# A nanobody against an AsnC/Lrp ligand-binding domain

A histidine sits near the end of a helix, beside an exposed strand, on the target: an AsnC/Lrp transcription regulator ligand-binding domain protein from a Candidatus Lokiarchaeota archaeon. All structures here are computer models, and all binding outcomes are predictions drawn from them.

Target: MKLIIINIKMTECYIFLKIQTGFVEDAVLKLKEMEEVSEANVVTGSIDAIVKVQGDDIQMISNVILKRIHRIDGIERTSTHFIVPL

Starting nanobody: QVQLVESGGGSVQAGGSLRLSCAASGSISRFNYMAWFRQAPGKGREGVAVIKKDGSTRDAVKGRFTISQDNAKNTLYLQMNSLKPEDTAMYYCAADRVDFGDDYAFDPDIYLYWGQGTQVTVSS

Backbone model:
């Protein structure tokens, strides 16, 4: 049996979140519990939090991970920005 | 929890018109996106028209269909003109409270709330 080594490159994105007042801490804690979320931070400014997400491909992030994020109480708006490797 | 109920489907001859309605059990002003999708036998669910909270709309197929809403009646509409046999499908009303961005507006998998559908049959 020959071992096949596949170089798998994960797809990464930042998701900017607008979160309803009073829900920010709980929402960010739930985001941190997701295995696909590598960073989750409350930030100052016009948005409330920024998360970094990784998945197998764009479809995984868009169809699975983003939908799970949308079900977290308090999430009002998401803006997904895929990282372009240079 | 909001329930969506479609009505106005039926049988019509090619070239005819129908107006679909989607009544919501709660205020539709909470939704950032509302949309009509359709599903023909053996095919996937496809987007037909989308309306955003700000009233802007995105294209119904080739300009024949127009999406609109009446916030006072908590009702979404789809005006379907110049109907063709290929428009035969189950039509679904969908909605979501999250502003997830226009790139996802025609993705049926992103929407949380769905009606049970209303059948439209267009005979030649």
């Amino acid at each position: 049996m020959k071992l096949i080594i596949i170089n798998i490159k994960m797809t990464e994105c930042y998701i900017f979140l607008k979160i309803q007042t009073g829900f920010v801490e709980d929402a960010v804690l739930k985001l941190k519990e997701m295995e696909e979320v590598s960073e989750a931070n409350v930030v100052t400014g016009s948005i409330d939090a920024i998360v970094k997400v990784q998945g197998d491909d764009i479809q995984m992030i868009s169809n699975v991970i983003l939908k799970r994020i949308h079900r977290i109480d308090g999430i009002e708006r998401t803006s997904t920005h895929f990282i372009v490797p240079l | 929890q909001v329930q969506l109920v479609e009505s106005g489907g039926g049988s019509v001859q090619a070239g005819g018109s129908l107006r679909l309605s989607c009544a919501a059990s709660g205020s539709i002003s909470r939704f950032n996106y509302m949309a009509w999708f359709r599903q023909a036998p053996g095919k996937g669910r496809e987007g037909v028209a989308v309306i955003k909270k700000d009233g802007s709309t995105r294209d119904a197929v080739k300009g024949r269909f127009t999406i609109s809403q009446d916030n006072a009646k908590n009702t979404l509409y789809l005006q379907m003109n110049s109907l063709k046999p290929e428009d035969t499908a189950m039509y679904y009303c969908a909605a979501d409270r999250v502003d997830f961005g226009d790139d996802y507006a025609f993705d049926p998998d992103i929407y949380l709330y769905w009606g049970q559908g209303t059948q439209v049959t267009v005979s030649s």

Numbering is sequential, without an antibody scheme. The nanobody's CDR3 loop, including positions 96 to 112, meets the target's helix (Ser62 to Arg71) and strand (Glu76 to Phe82). Each round makes swaps in the parent sequence, the best nanobody so far, and is judged against it.

## CDR3 along the helix

Q: Is Gly101Ser/Ile110Gly predicted to strengthen or weaken binding?

A: To weaken it greatly. Gly101 has no steady contact, but Ile110 rests against target Leu66 and His70. The variant finds no reliable pose, perhaps because nothing replaces that hydrophobic contact.

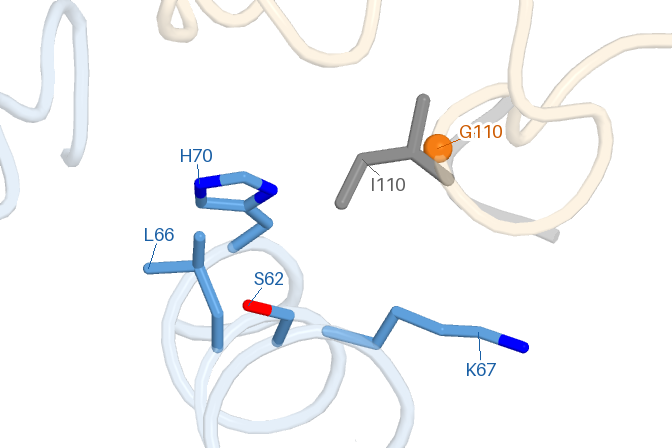
Ile110Gly overlaid on the parent pose near target Leu66 and His70, with the old side chain gray, the new orange and target residues blue. Here and below, any dashes link polar atoms that lie close in one sampled model; the text counts only contacts that most of the models share.

Q: Would Gly101Ser/Asp103Leu/Ile110Gly leave binding unaffected?

A: No, predicted binding drops. Asp103 has no steady partner to lose. Ile110's packing is again removed, and the pose is uncertain.

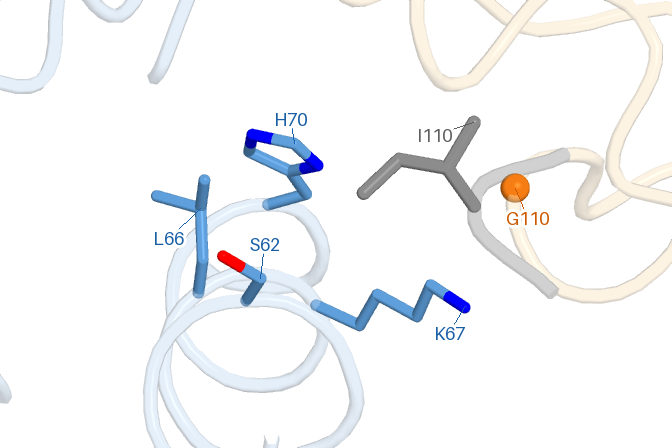
Ile110Gly near target Leu66 and His70.

## The strand edge and His70

Q: Should I worry that Asp99Tyr might wreck binding?

A: Yes, binding is predicted to worsen sharply. Asp99 pairs its backbone with target Glu76 and Thr78 and lies against Arg77. Tyrosine gives no dependable pose, possibly because it removes a negative charge beside that arginine.

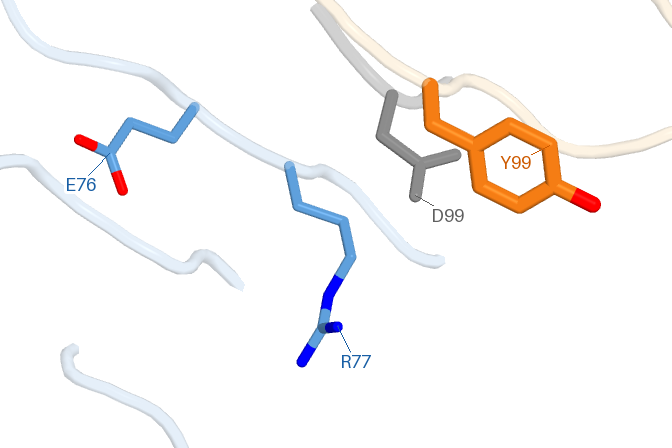
Asp99Tyr overlaid on the parent pose, with target Glu76 and Arg77.

Q: Does Phe100Trp strengthen or weaken predicted binding?

A: It weakens it greatly. Phe100 leans on target His70. With tryptophan the model cannot place the nanobody confidently, suggesting that the larger ring fits poorly.

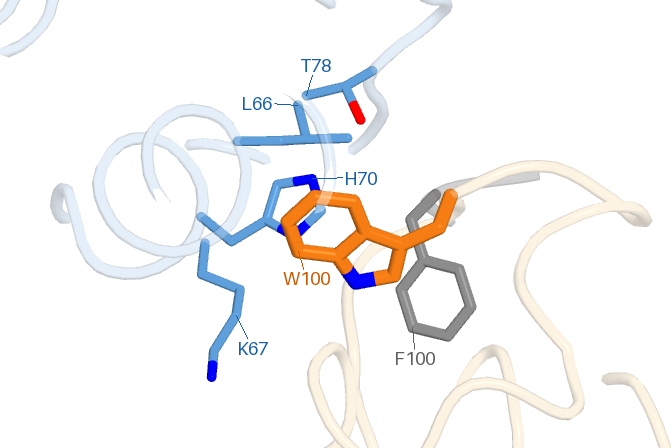
Phe100Trp overlaid on the parent pose near target Leu66 and His70.

## The patch around Leu66

Q: Is it true that Tyr104Phe/Asp107Val/Ile110Gly makes no difference?

A: No, predicted binding rises, and this becomes the parent sequence. Phe104 gives up tyrosine's hydrogen bond to target Ser62, keeps its packing on Ser62 and Leu66, and adds Ile65. Asp107 only grazes target Asn63, whereas Val107 packs against Leu66.

Gly110 loses isoleucine's packing, while nanobody Asp109 trades a backbone hydrogen bond to target Lys67 for contact with Leu66. New cover on Leu66 may compensate for the missing isoleucine, though no swap is isolated.

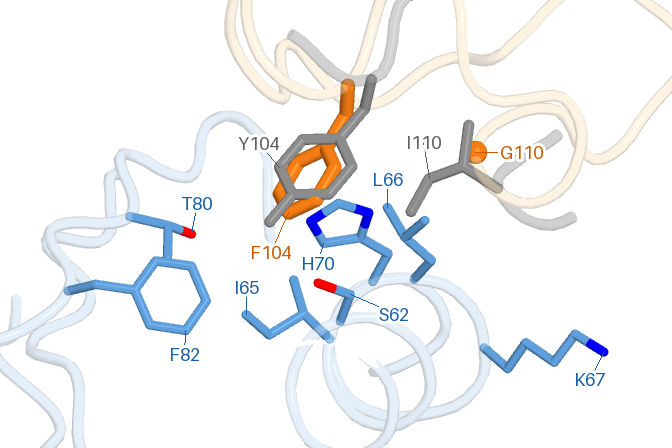
Tyr104Phe and Ile110Gly near target Ser62, Ile65, Leu66 and His70.

Q: Might Phe104Tyr/Asp109Leu spoil binding?

A: No, it is predicted to enhance it, and both swaps enter the parent sequence. Tyr104 regains its hydrogen bond to target Ser62 but leaves Ile65. Leu109 keeps aspartate's contacts with target Leu66 and Lys67 and adds Asn63. Leucine plausibly suits the nonpolar parts of these side chains, but either swap could explain the gain.

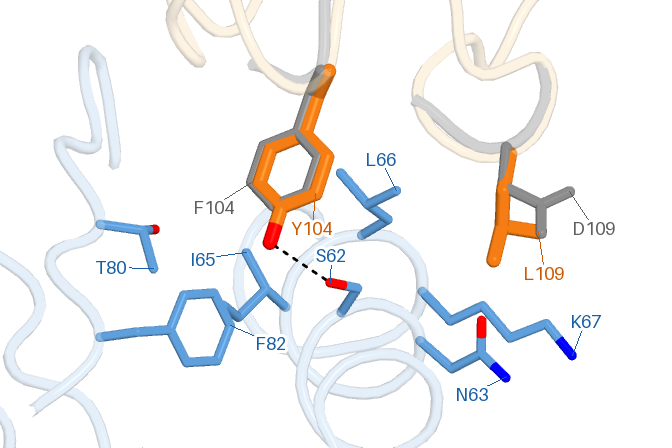
Phe104Tyr and Asp109Leu near target Ser62, Asn63, Leu66 and Lys67.

## Both sides of the loop

Q: Which way does Val98Ser/Val107Arg move predicted binding?

A: Far down. Val98 sits against target His70, and Val107 against Leu66. Polar replacements probably suit these packing roles poorly, and no reliable pose emerges.

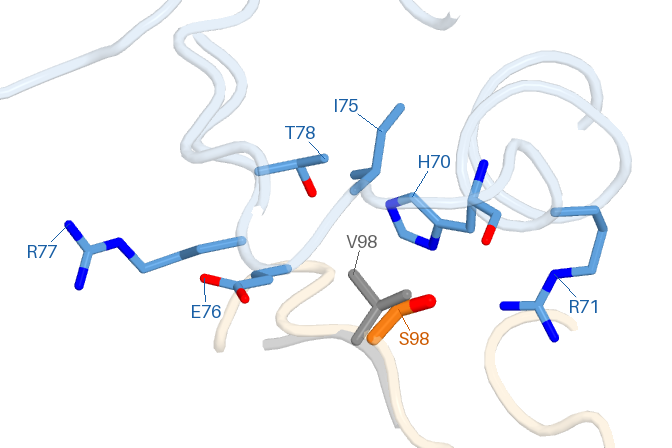
Val98Ser overlaid on the parent pose near target His70 and Arg77.

Q: Would binding stay the same with Asp96Glu/Gly101Thr/Tyr104Ser?

A: No, predicted binding falls steeply. In the parent, Asp96 forms a salt bridge with target Arg71, Gly101 skims Thr78, and Tyr104 meets Ser62 and Leu66. The variant's pose is uncertain. Losing the aromatic ring is one plausible cause among the three changes.

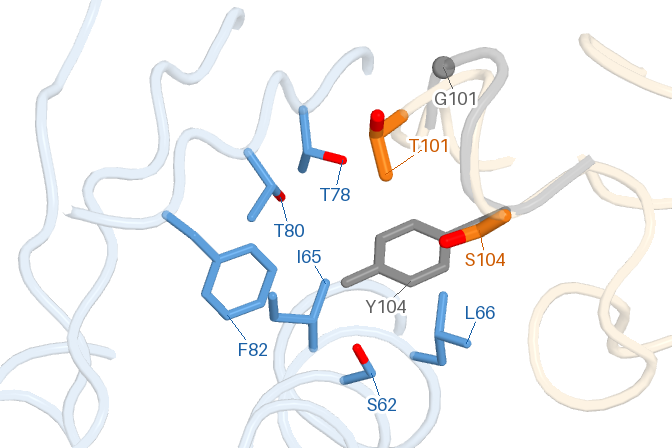
Tyr104Ser and Gly101Thr overlaid on the parent pose near target Ser62, Leu66 and Thr78.

Q: Is Leu109Lys cause for concern?

A: Yes, binding is predicted to be much worse. Leu109 lies across target Asn63, Leu66 and Lys67. Lysine yields no convincing pose, perhaps because it brings positive charge to a hydrophobic contact beside another lysine.

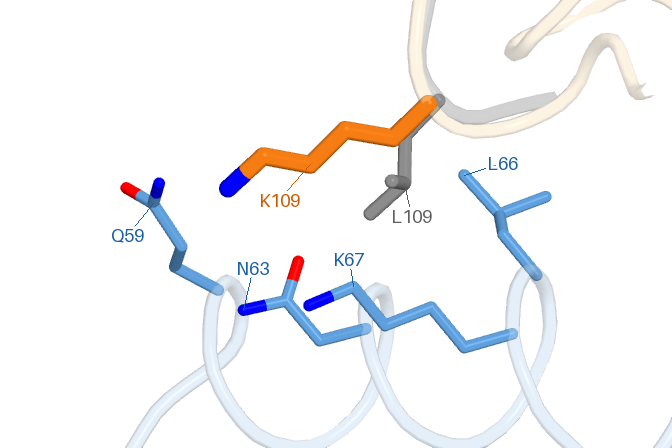
Leu109Lys overlaid on the parent pose near target Asn63, Leu66 and Lys67.

Q: Is Val98Tyr/Asp99Arg expected to help or hurt binding?

A: To hurt it badly. Val98 contacts target His70, while Asp99 runs along the strand beside Arg77. Added bulk or repulsion between arginines could explain why the model settles on no pose.

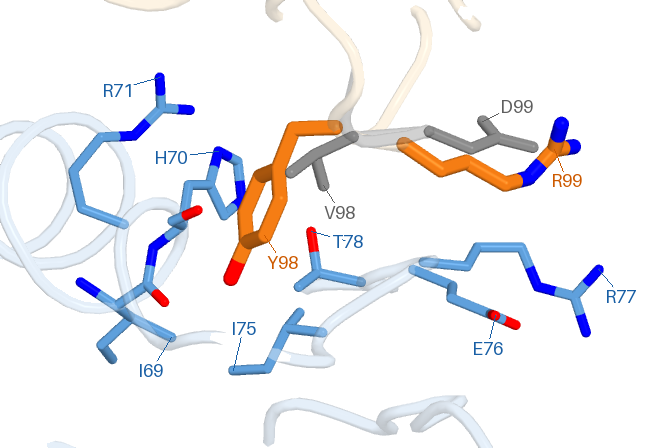
Val98Tyr and Asp99Arg overlaid on the parent pose near target His70, Glu76 and Arg77.

Q: Does Val98Asn/Tyr104Leu leave binding untouched?

A: No, predicted binding drops sharply, with no trustworthy pose. Asparagine puts a polar group where valine meets target His70. Leucine lacks both tyrosine's ring against Leu66 and its hydroxyl for Ser62. Either change may be responsible.

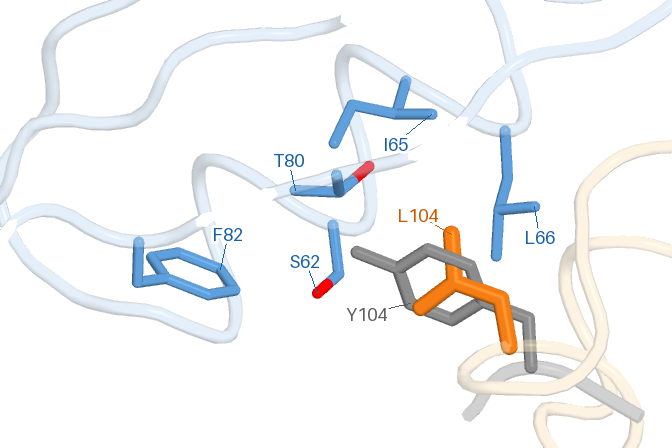
Tyr104Leu near target Ser62, Ile65 and Leu66.

Q: Could Arg97Asn/Leu109Ile/Gly110Asn damage binding?

A: Yes, a large loss is predicted. Arg97 only brushes the target around His70 to Glu76, and Gly110 grazes Leu66 and Arg71, whereas Leu109 packs on the helix. The variant's pose is unresolved. Altered branching or loop shape may matter, but the contacts cannot say which.

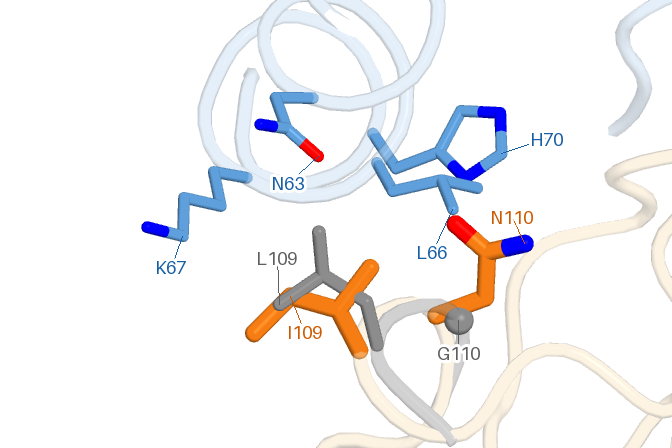
Leu109Ile and Gly110Asn overlaid on the parent pose near target Leu66, Lys67 and His70.

## The helix face and strand backbone

Q: Does Asn32Ala/Leu109Asp/Gly110Ile raise or lower predicted binding?

A: It lowers it greatly. In CDR1, Ala32 loses asparagine's faint contact with target Glu76. Asp109 hydrogen-bonds to Asn63 but gives up leucine's packing on Leu66 and Lys67. Ile110 regains Leu66 and His70, yet the pose shifts and nanobody Asp96 loses its salt bridge to Arg71. Together, these losses appear to outweigh the new contacts.

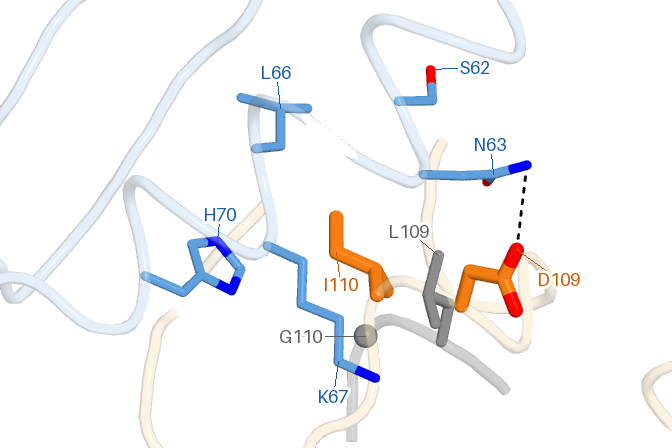
Leu109Asp and Gly110Ile near target Asn63, Leu66, Lys67 and His70.

Q: Is it true that Asp99Ser would leave binding unaffected?

A: No, predicted binding falls steeply. Serine keeps the backbone bonds to target Glu76 and Thr78 and the packing on Arg77, so these contacts do not explain the result. Lost negative charge near Arg77 would fit all three replacements tried here.

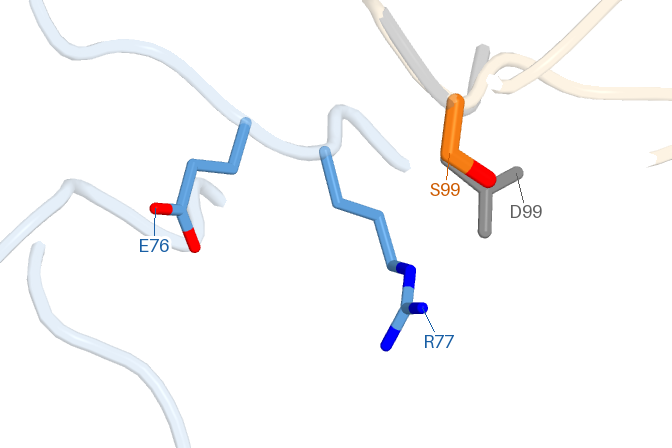
Asp99Ser with target Glu76 and Arg77.

Q: Should I be wary of Tyr104Val/Leu109Glu?

A: Yes, binding is predicted to suffer greatly. Val104 loses target Ser62 and hardly reaches Leu66. Glu109 keeps Lys67 but loses Asn63 and Leu66. Placing an acid near the lysine apparently cannot repay the lost packing.

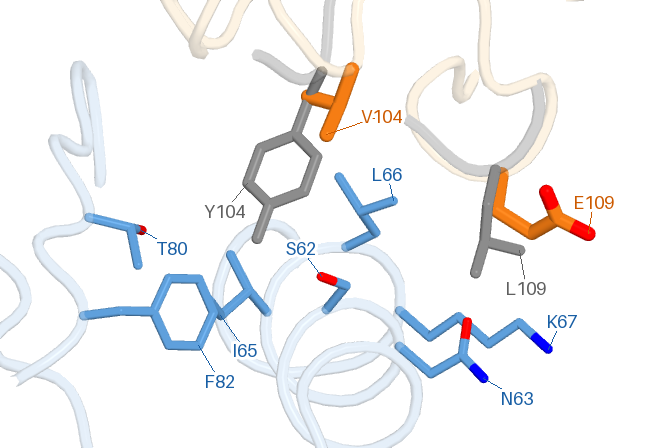
Tyr104Val and Leu109Glu near target Ser62, Leu66 and Lys67.

Q: Is Tyr104Ala/Leu109Ala/Gly110Ala predicted to tighten or loosen binding?

A: To loosen it greatly. Alanine trims away two side chains covering target Leu66 and adds only a methyl where Gly110 grazes the helix. No firm pose emerges, probably because too little packing remains.

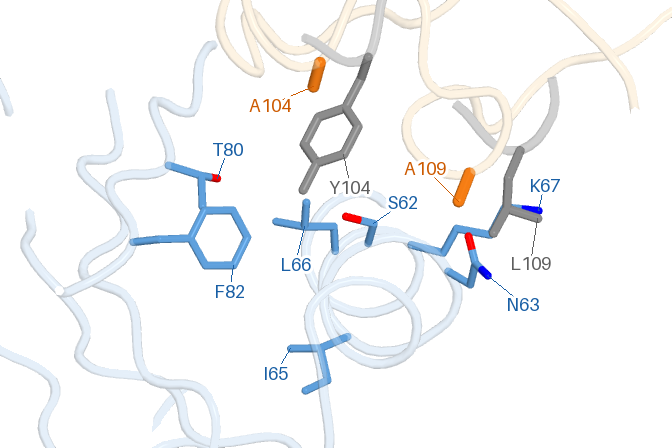
Leu109Ala and Tyr104Ala overlaid on the parent pose near target Ser62, Leu66 and Lys67.

Q: Would Gly101Ser alone leave binding as it is?

A: No, predicted binding rises, and the swap is kept. Gly101 only skims target Thr78. Ser101 forms a backbone-to-backbone hydrogen bond with Thr78 and another hydrogen bond to the backbone of Thr80, likely extending the strand pairing. Its earlier appearances came with Ile110Gly in a different parent, which may have masked any benefit.

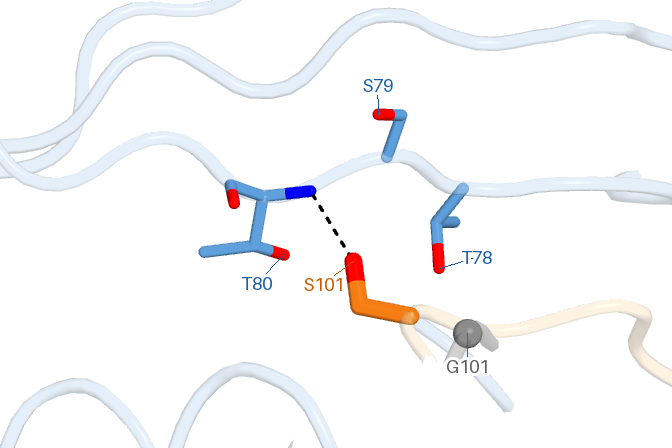
Gly101Ser with target Thr78, Ser79 and Thr80.

## What this target wants

The best design carries Gly101Ser/Asp107Val/Asp109Leu/Ile110Gly. It has a confidently modeled interface and is predicted to bind far better than the start.

Final nanobody: QVQLVESGGGSVQAGGSLRLSCAASGSISRFNYMAWFRQAPGKGREGVAVIKKDGSTRDAVKGRFTISQDNAKNTLYLQMNSLKPEDTAMYYCAADRVDFSDDYAFVPLGYLYWGQGTQVTVSS

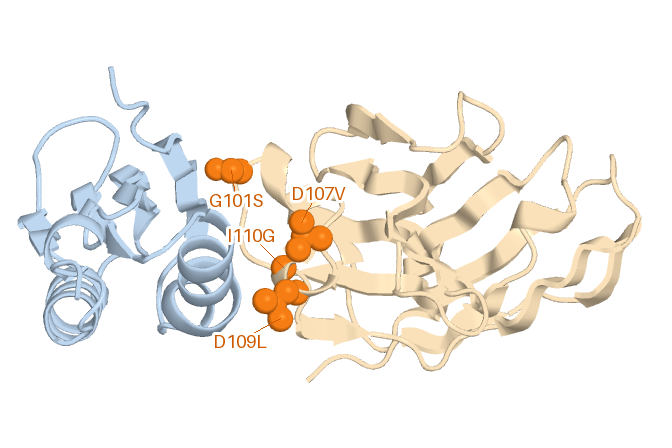
The final complex, with the target pale blue, the nanobody pale orange and side chains that differ from the start as orange spheres.

Along the target's strand, the predictions favor backbone pairing through nanobody Asp99 and Ser101, with Asp99 also forming a salt bridge to Arg77 in the final model. Around target Leu66, they favor an aromatic ring at 104, whose tyrosine hydroxyl can reach Ser62, and hydrophobic Val107 and Leu109. Gly110 is accommodated in that company. Nanobody Val98 and Phe100 cover target His70, while Asp96 and Leu112 engage Arg71.

The predictions argue against removing the acid at 99, enlarging Phe100 to tryptophan, or placing lysine at 109. Variants with acids replacing Leu109, nonaromatic residues at 104, or polar or bulky residues at 98 also fare poorly, although those swaps always come with others.